The target is an ATPase from Flavobacteriaceae, or possibly a single domain of that protein, and the binder is a 63-residue minibinder.

Target sequence: MESTDNSIVIQQIFDKPINIVWEAISNPKQMQQWFFEQIEDFKPEIGFKTSFVVTVEDRIYTHLWELTDVIPQKKIVYNWKYLEHQGNANVIFELFEVENKTKLVLTNLGLESFPNNIPEFTHQSCVDGWNYFIKNSLKNYLSQ

Starting binder: LERYLRALAPFFTPEQQARLRRQAEAWFAENGEATPESLRRFFRENPPSIVQMAKVFRWLRAQ

Modelled complex:
């Protein structure tokens, strides 16, 4: 049958060198500040698995992460799914040096595998979330 | 309504803030006064991402 391309690609240039941006996306103490405060553990190693819970009133979203690729200072790839729902997606963070700054490219693939009756799983809701994380939250974190 | 939108602004990008304002103005014109409870209904009908919903509802609960 059918698979539609619901991929998301978001780019942001940060006025910081790669090693600083890398720490922000790979150190759990930093990730708690801009990404998910609920993160309990994170190691930038292939095969690392972790989970944490985000609640919205009475709805529970248990994030299940497994890292499927890690290239230090360059790339992290997640298998990203939820305990409470079917489906899984891939989330890819890539870092590129641009002059003395860092370009981060976020790619999210496989969103069509999630249930289509959950409002927060719509393409727009996911785009909103990644724009918030990358262009607002991480940008502000790195500017302090 | 304006008080709530200003307080919630940090949870959204500027583009989302503009969209949110248009949506909320239309919604509340038909649904009455902005209160923590009516804002919960608004956001359930127009949800942003999971993380933004969590932040919004946490803030609304404290009101």

The site on the target combines a helical stretch between Pro119 and Asn136, strand residues including Val54, Val56, Tyr61 and Tyr82, and loops bearing the acidic Glu37 and Glu57. All structures and binding effects here are computed, and however reasonable they look, none has been measured.

Each mutant is made from the working design, the best so far, and compared with it. Mutations always refer to the binder.

## Mutant 1: F11E

What happens when a loop phenylalanine becomes glutamate?

Result: F11E is predicted to weaken binding and is dropped. Both side chains only graze the target's Tyr132, and the binder's Arg19 and Phe57 even gain packing on target residues Gln124 and Val56. The contacts do not explain the loss, though a negative charge may be unwelcome near this acidic site.

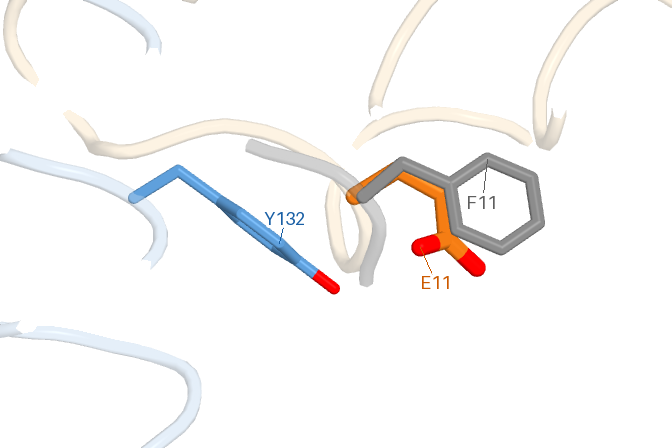
F11E beside the target's Tyr132, with the old side chain in gray, the new one in orange and target residues in blue. Only one of the repeated predictions is pictured each time, with dashes for its possible hydrogen bonds; only those that persist from model to model count as bonds in the text.

## Mutant 2: F57Y

What does a hydroxyl on Phe57, in helix 4, do?

Result: Predicted binding is about the same, so Phe57 stays. Phenylalanine packs against the target's Glu57, and tyrosine against both Glu57 and Val56. Either ring seems able to cover this patch.

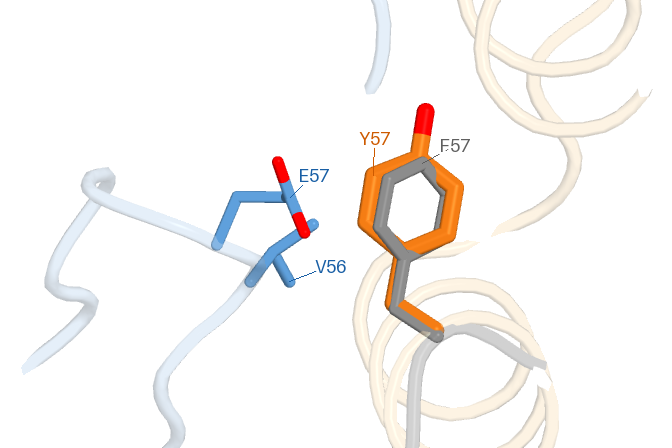
F57Y with target residues Val56 and Glu57.

## Mutant 3: S49N

How does asparagine fare in the loop just before helix 4?

Result: The modelled interaction gets weaker, and Ser49 is retained. Serine lightly brushes the target's Glu120, Ser125 and Gly129. Asparagine packs on Gly129 and makes a backbone hydrogen bond to Ser125, but the neighboring binder residue Ile50 loses the target's Tyr82 and Phe121. The larger side chain may nudge Ile50 out of place.

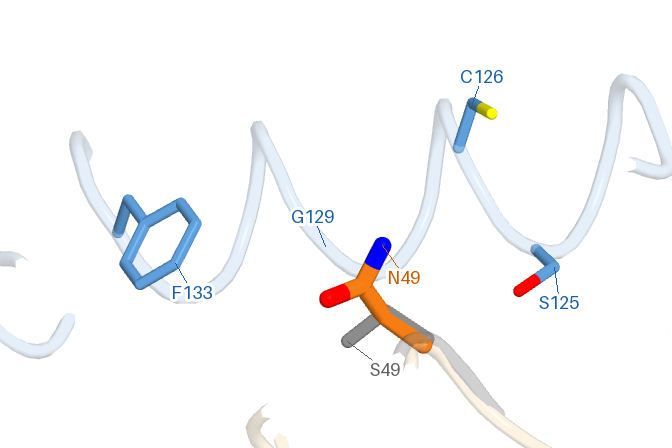
S49N with target residues Ser125, Cys126, Gly129 and Phe133.

## Mutant 4: W27Y

What follows from exchanging one aromatic residue for another in helix 2?

Result: W27Y is predicted to strengthen binding and enters the working design. Neither residue has a lasting contact with the target, so the interface offers no explanation. Tyrosine may suit the binder's own fold better.

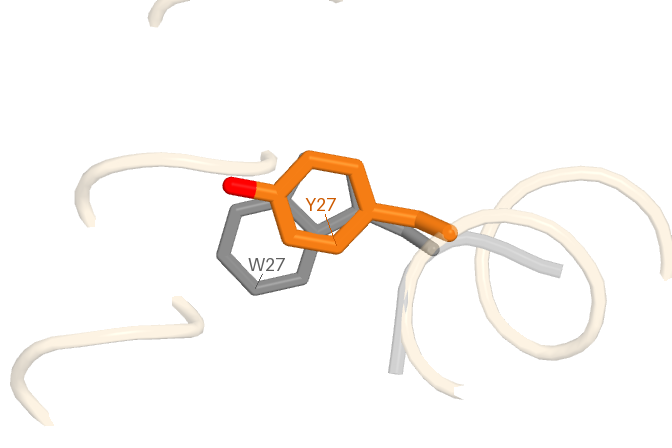
W27Y, with no target residue near enough to be drawn.

## Mutant 5: R40K and P48A

What is the effect of lysine in helix 3 together with alanine in the following loop?

Result: The pair is computed to be favorable, and both mutations are carried forward. Arg40's salt bridge with the target's Glu57 fades to a glancing contact with lysine. Ala48 keeps proline's backbone hydrogen bond to the target's Ser125, while the binder's Pro47 loses its own. These losses do not account for a gain, and neither mutation can be credited separately.

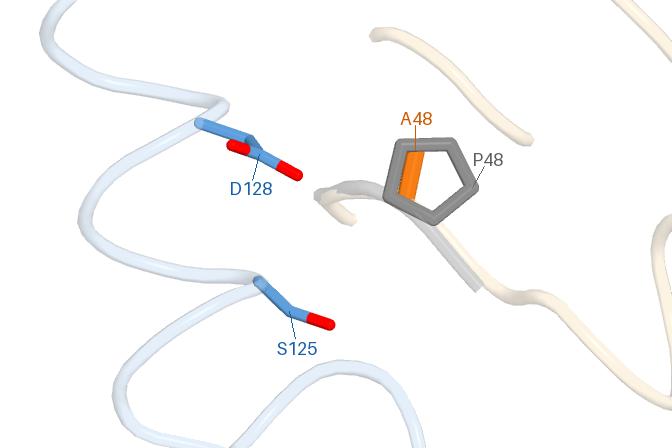
P48A with target residues Ser125 and Asp128.

## Mutant 6: F12M

How does the design respond to methionine in place of the loop residue Phe12?

Result: This mutant is a far poorer predicted binder and is discarded. Phe12 only skims the target's Tyr132 and Asn136, yet with methionine the binder cannot be placed reliably on the target, so its new contacts are unknown. The ring may help hold the binder in shape.

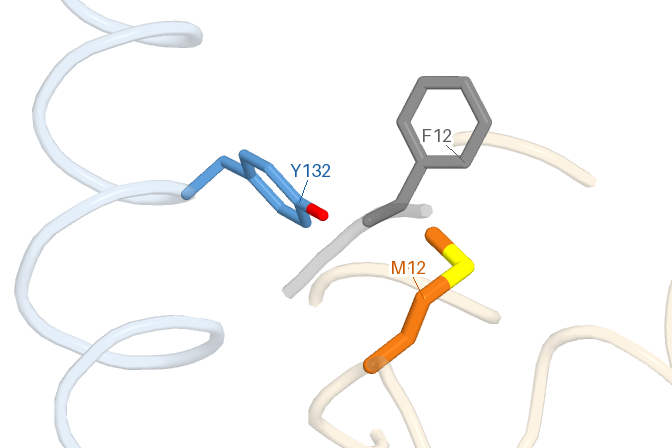
F12M laid onto the earlier design's pose, with the target's Tyr132.

## Mutant 7: A48W

What happens when Ala48 grows into tryptophan?

Result: The modelled interaction gets stronger, and Trp48 joins the working design. The backbone hydrogen bond to the target's Ser125 survives, and the indole adds packing on the target's Asp128, while the binder's Gln16 stops packing there. The broad ring probably covers helix surface that alanine cannot reach.

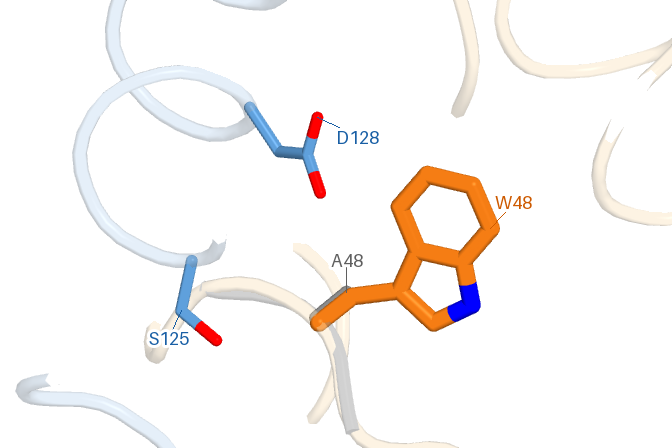
A48W with target residues Ser125 and Asp128.

## Mutant 8: P10S

What does serine do in place of the loop residue Pro10?

Result: P10S is computed to be roughly neutral, and proline remains. Both residues form a hydrogen bond to the target's Asn136 through their backbone, which likely explains why the side chain can change.

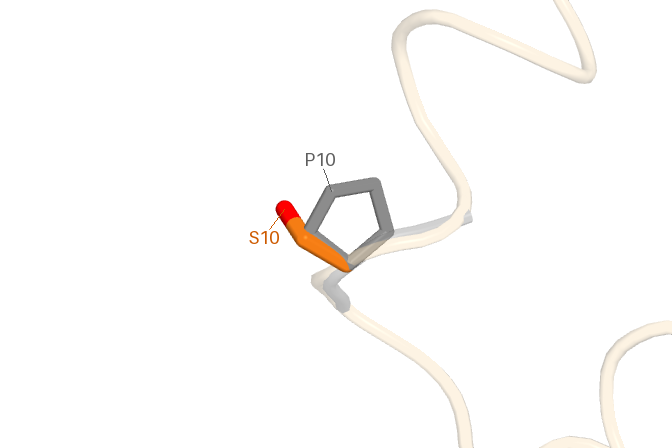
P10S, with no target side chain close enough to show.

## Mutant 9: P47E

How does glutamate compare with proline at loop position 47?

Result: The change is computed to be unfavorable, so Pro47 stays. Glutamate still packs on the target's Pro119 and adds a backbone hydrogen bond to Ser125, so the contacts alone show no reason for the loss. Proline's rigidity may help shape the loop, and a new negative charge may sit poorly near the target's Glu120.

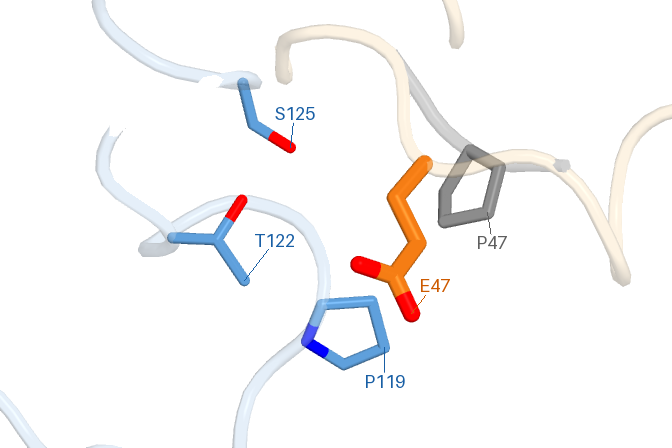
P47E with target residues Pro119, Thr122 and Ser125.

## Mutant 10: F12L

What about a branched hydrophobic residue at position 12?

Result: Leucine is predicted to weaken binding and is not adopted. It makes the same faint contacts as phenylalanine with the target's Tyr132 and Asn136, and the binder's Pro47 regains its backbone hydrogen bond to Ser125. Since methionine also loses ground, the aromatic ring appears to supply something, perhaps internal packing, that hydrophobicity alone does not.

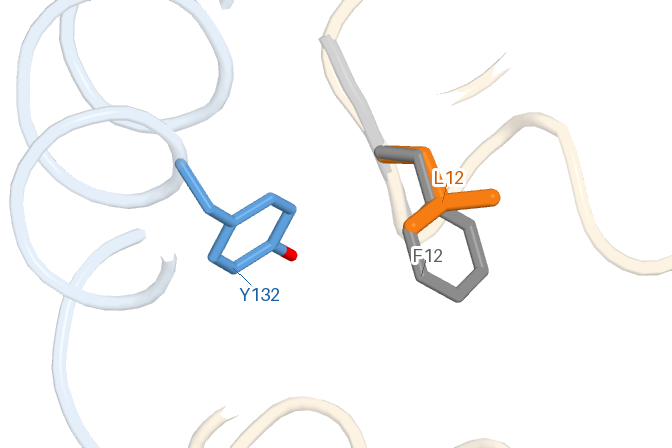
F12L beside the target's Tyr132.

## Mutant 11: F11Y

What changes when Phe11 becomes tyrosine?

Result: The modelled interaction is essentially unchanged, and Phe11 is kept. Either ring makes only marginal contact with the target's Tyr132, and the neutral hydroxyl finds no evident partner.

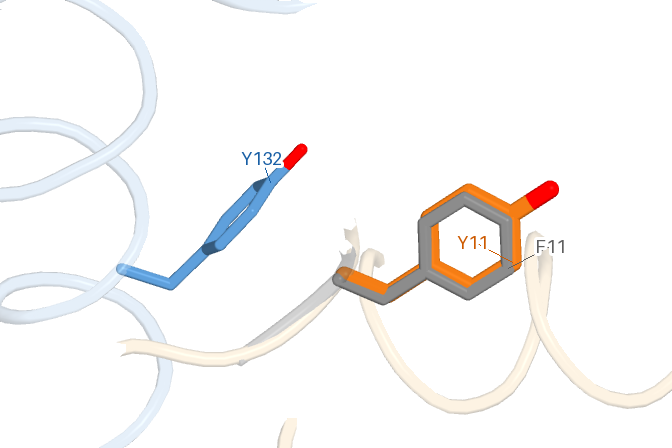
F11Y beside the target's Tyr132.

## Mutant 12: K40G and R44Y

How does helix 3 fare with glycine and tyrosine replacing two basic residues?

Result: The double mutant is a poorer predicted binder and is set aside. Gly40 loses lysine's slight contact with the target's Glu57, and Tyr44 trades arginine's salt bridge with Glu57 for packing on the target's Arg59. The binder's Ile50 also loses the target's Phe121. The missing charge pair could be responsible, as could glycine's tendency to destabilize helices.

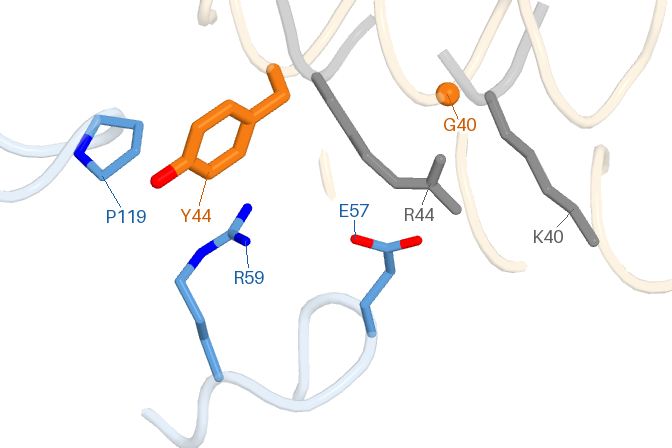
R44Y and K40G with target residues Glu57, Arg59 and Pro119.

## Mutant 13: P47L and I50Y

What results from leucine in the loop combined with tyrosine early in helix 4?

Result: Together they are computed to be unfavorable, and neither is kept. Leu47 packs on the target's Pro119, as proline does. Ile50 nestles among the target's Val54, Tyr61, Tyr82, Glu120 and Phe121; tyrosine gives up Glu120 and Phe121 but forms hydrogen bonds to His63 and Tyr82.

Elsewhere in the binder, Trp48 loses its bond to Ser125, Met53 leaves Val56, and Val51 loses Tyr132 while gaining Phe36. The bulky ring may shift helix 4, although losing the proline could also contribute.

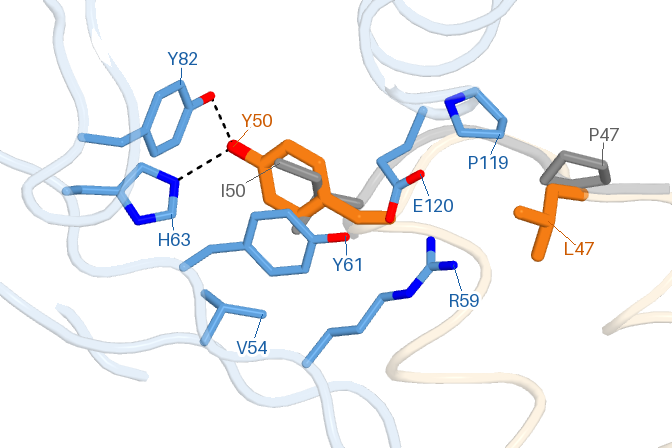
I50Y and P47L with target residues including Val54, Tyr61, His63, Tyr82 and Pro119.

## Mutant 14: F11S

What does a small polar residue do at position 11?

Result: F11S makes no clear difference to predicted binding, so the working design stands. Serine, like phenylalanine, scarcely reaches the target's Tyr132. The ring therefore seems dispensable, which suggests that glutamate's earlier penalty comes from its charge.

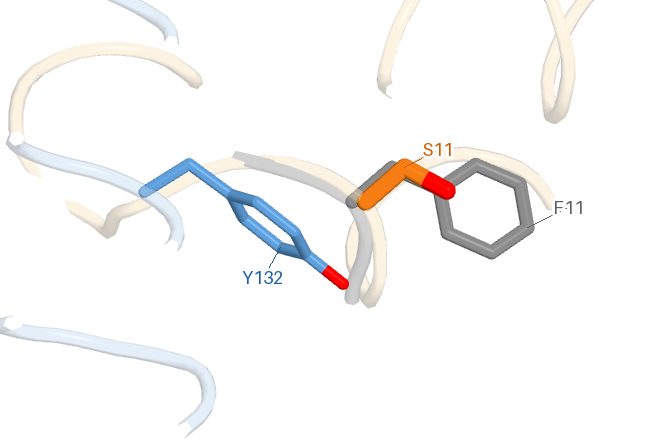
F11S beside the target's Tyr132.

## Mutant 15: R58Q

What happens when Arg58, in helix 4, becomes glutamine?

Result: The mutant is about as good a predicted binder, and Arg58 remains. The salt bridge with the target's Glu37 dwindles to a light touch. This charge pair seems to add little, perhaps because surrounding water competes for both partners.

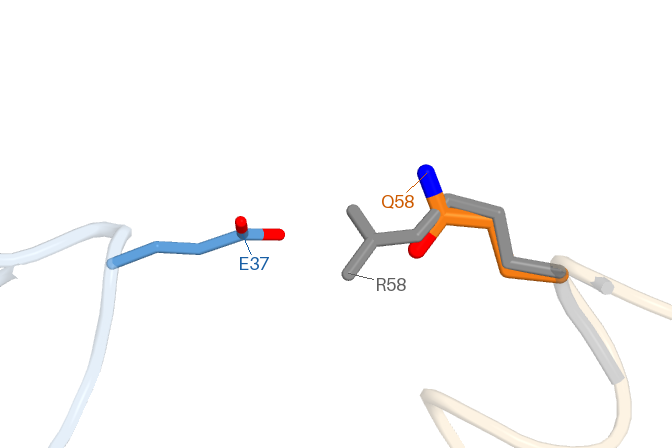
R58Q with the target's Glu37.

## Mutant 16: E45K

How does a charge reversal in helix 3 affect the design?

Result: It is computed to be about neutral and is not carried forward. Neither glutamate nor lysine engages the target steadily, so the added positive charge has no obvious partner.

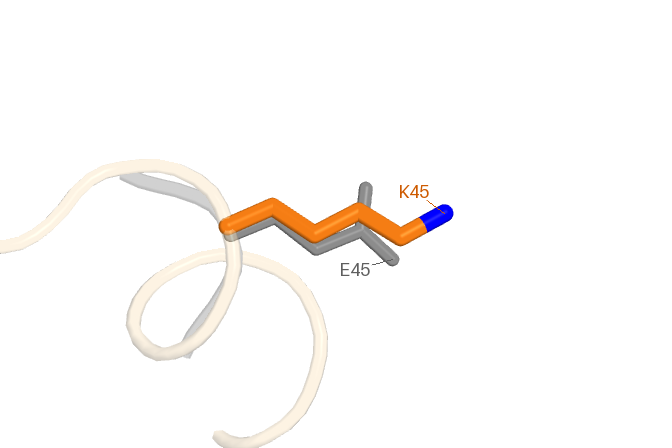
E45K, with no target residue within drawing range.

## Mutant 17: Q16E and F57Q

What is the effect of glutamate in helix 2 along with glutamine in helix 4?

Result: The modelled interaction gets weaker, and both mutations are dropped. Gln16 forms a hydrogen bond to the backbone of the target's Asp128, whereas Glu16 packs against that residue, bringing like charges together. Gln57 gains a hydrogen bond to the target's Glu57 but loses the ring's packing on Val56.

The binder's Arg19 and Gln52 add packing on Gln124 and Asp128, respectively. Repulsion and lost hydrophobic contact are both plausible causes, and this mutant cannot separate them.

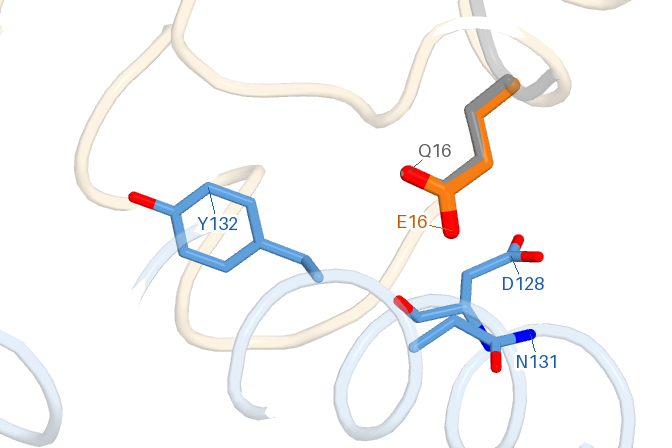
Q16E with target residues Asp128, Asn131 and Tyr132.

## Mutant 18: I50F

How does phenylalanine fare in place of Ile50?

Result: I50F is predicted to weaken binding greatly, so isoleucine stays. The ring retains all of isoleucine's target partners and adds His63, but the binder's Trp48 loses its backbone hydrogen bond to Ser125, and its Val51 loses Tyr132. Both losses also appear in the Tyr50 mutant, suggesting that an aromatic ring is too bulky here and displaces neighboring parts of the binder.

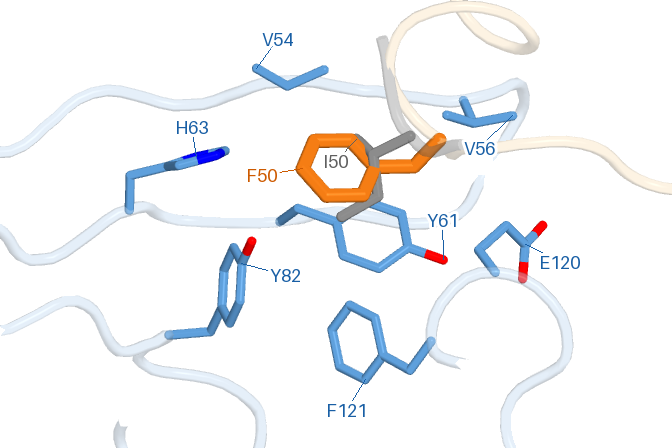
I50F with target residues including Val54, Tyr61, His63, Tyr82 and Phe121.

## The final design

The best design overall is mutant 7, which carries W27Y, R40K and, by way of alanine, P48W. It is a far better predicted binder than the starting design, and its interface is modelled with confidence.

Final binder: LERYLRALAPFFTPEQQARLRRQAEAYFAENGEATPESLKRFFRENPWSIVQMAKVFRWLRAQ

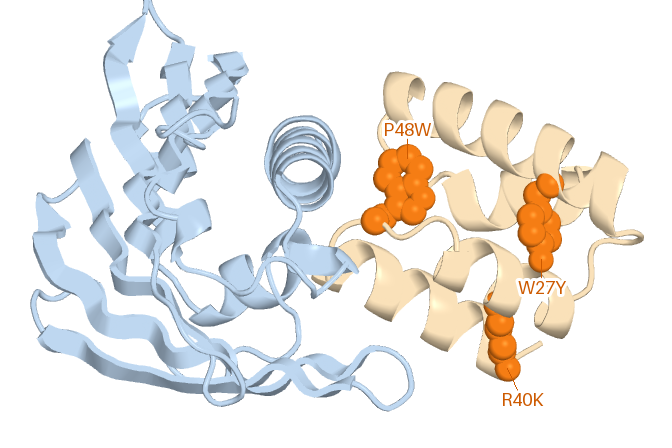
The whole final complex, with the target in pale blue, the binder in pale orange and side chains that differ from the start as orange spheres.

## What this target wants

The predictions favor an interface built on the binder's helix 4 and the loop before it. Position 50 suits a compact, branched hydrophobic residue, isoleucine, among the target's Val54, Tyr61, Tyr82 and Phe121. Leading up to it, they favor proline at 47, tryptophan at 48 against the target's Asp128, and a small serine at 49. Either phenylalanine or tyrosine serves at 57. The binder's Val51, Gln52 and Lys55 pack on the target's Tyr132, and Met53 on Val56, though these positions are untested.

Around this core, the best model pairs the binder's Arg19 and neutral Gln16 with the target's Asp128, and Arg44 with Glu57, but none of these is tested alone. Phe12 and Tyr27 are favored despite little or no target contact, while positions 10, 45 and 58 tolerate the substitutions tried.

The predictions argue against aromatic rings at 50, asparagine at 49, aliphatic replacements at 12, and glutamate at 11, 47 and possibly 16. They also suggest that an added contact is worth little if it unseats the packing around it.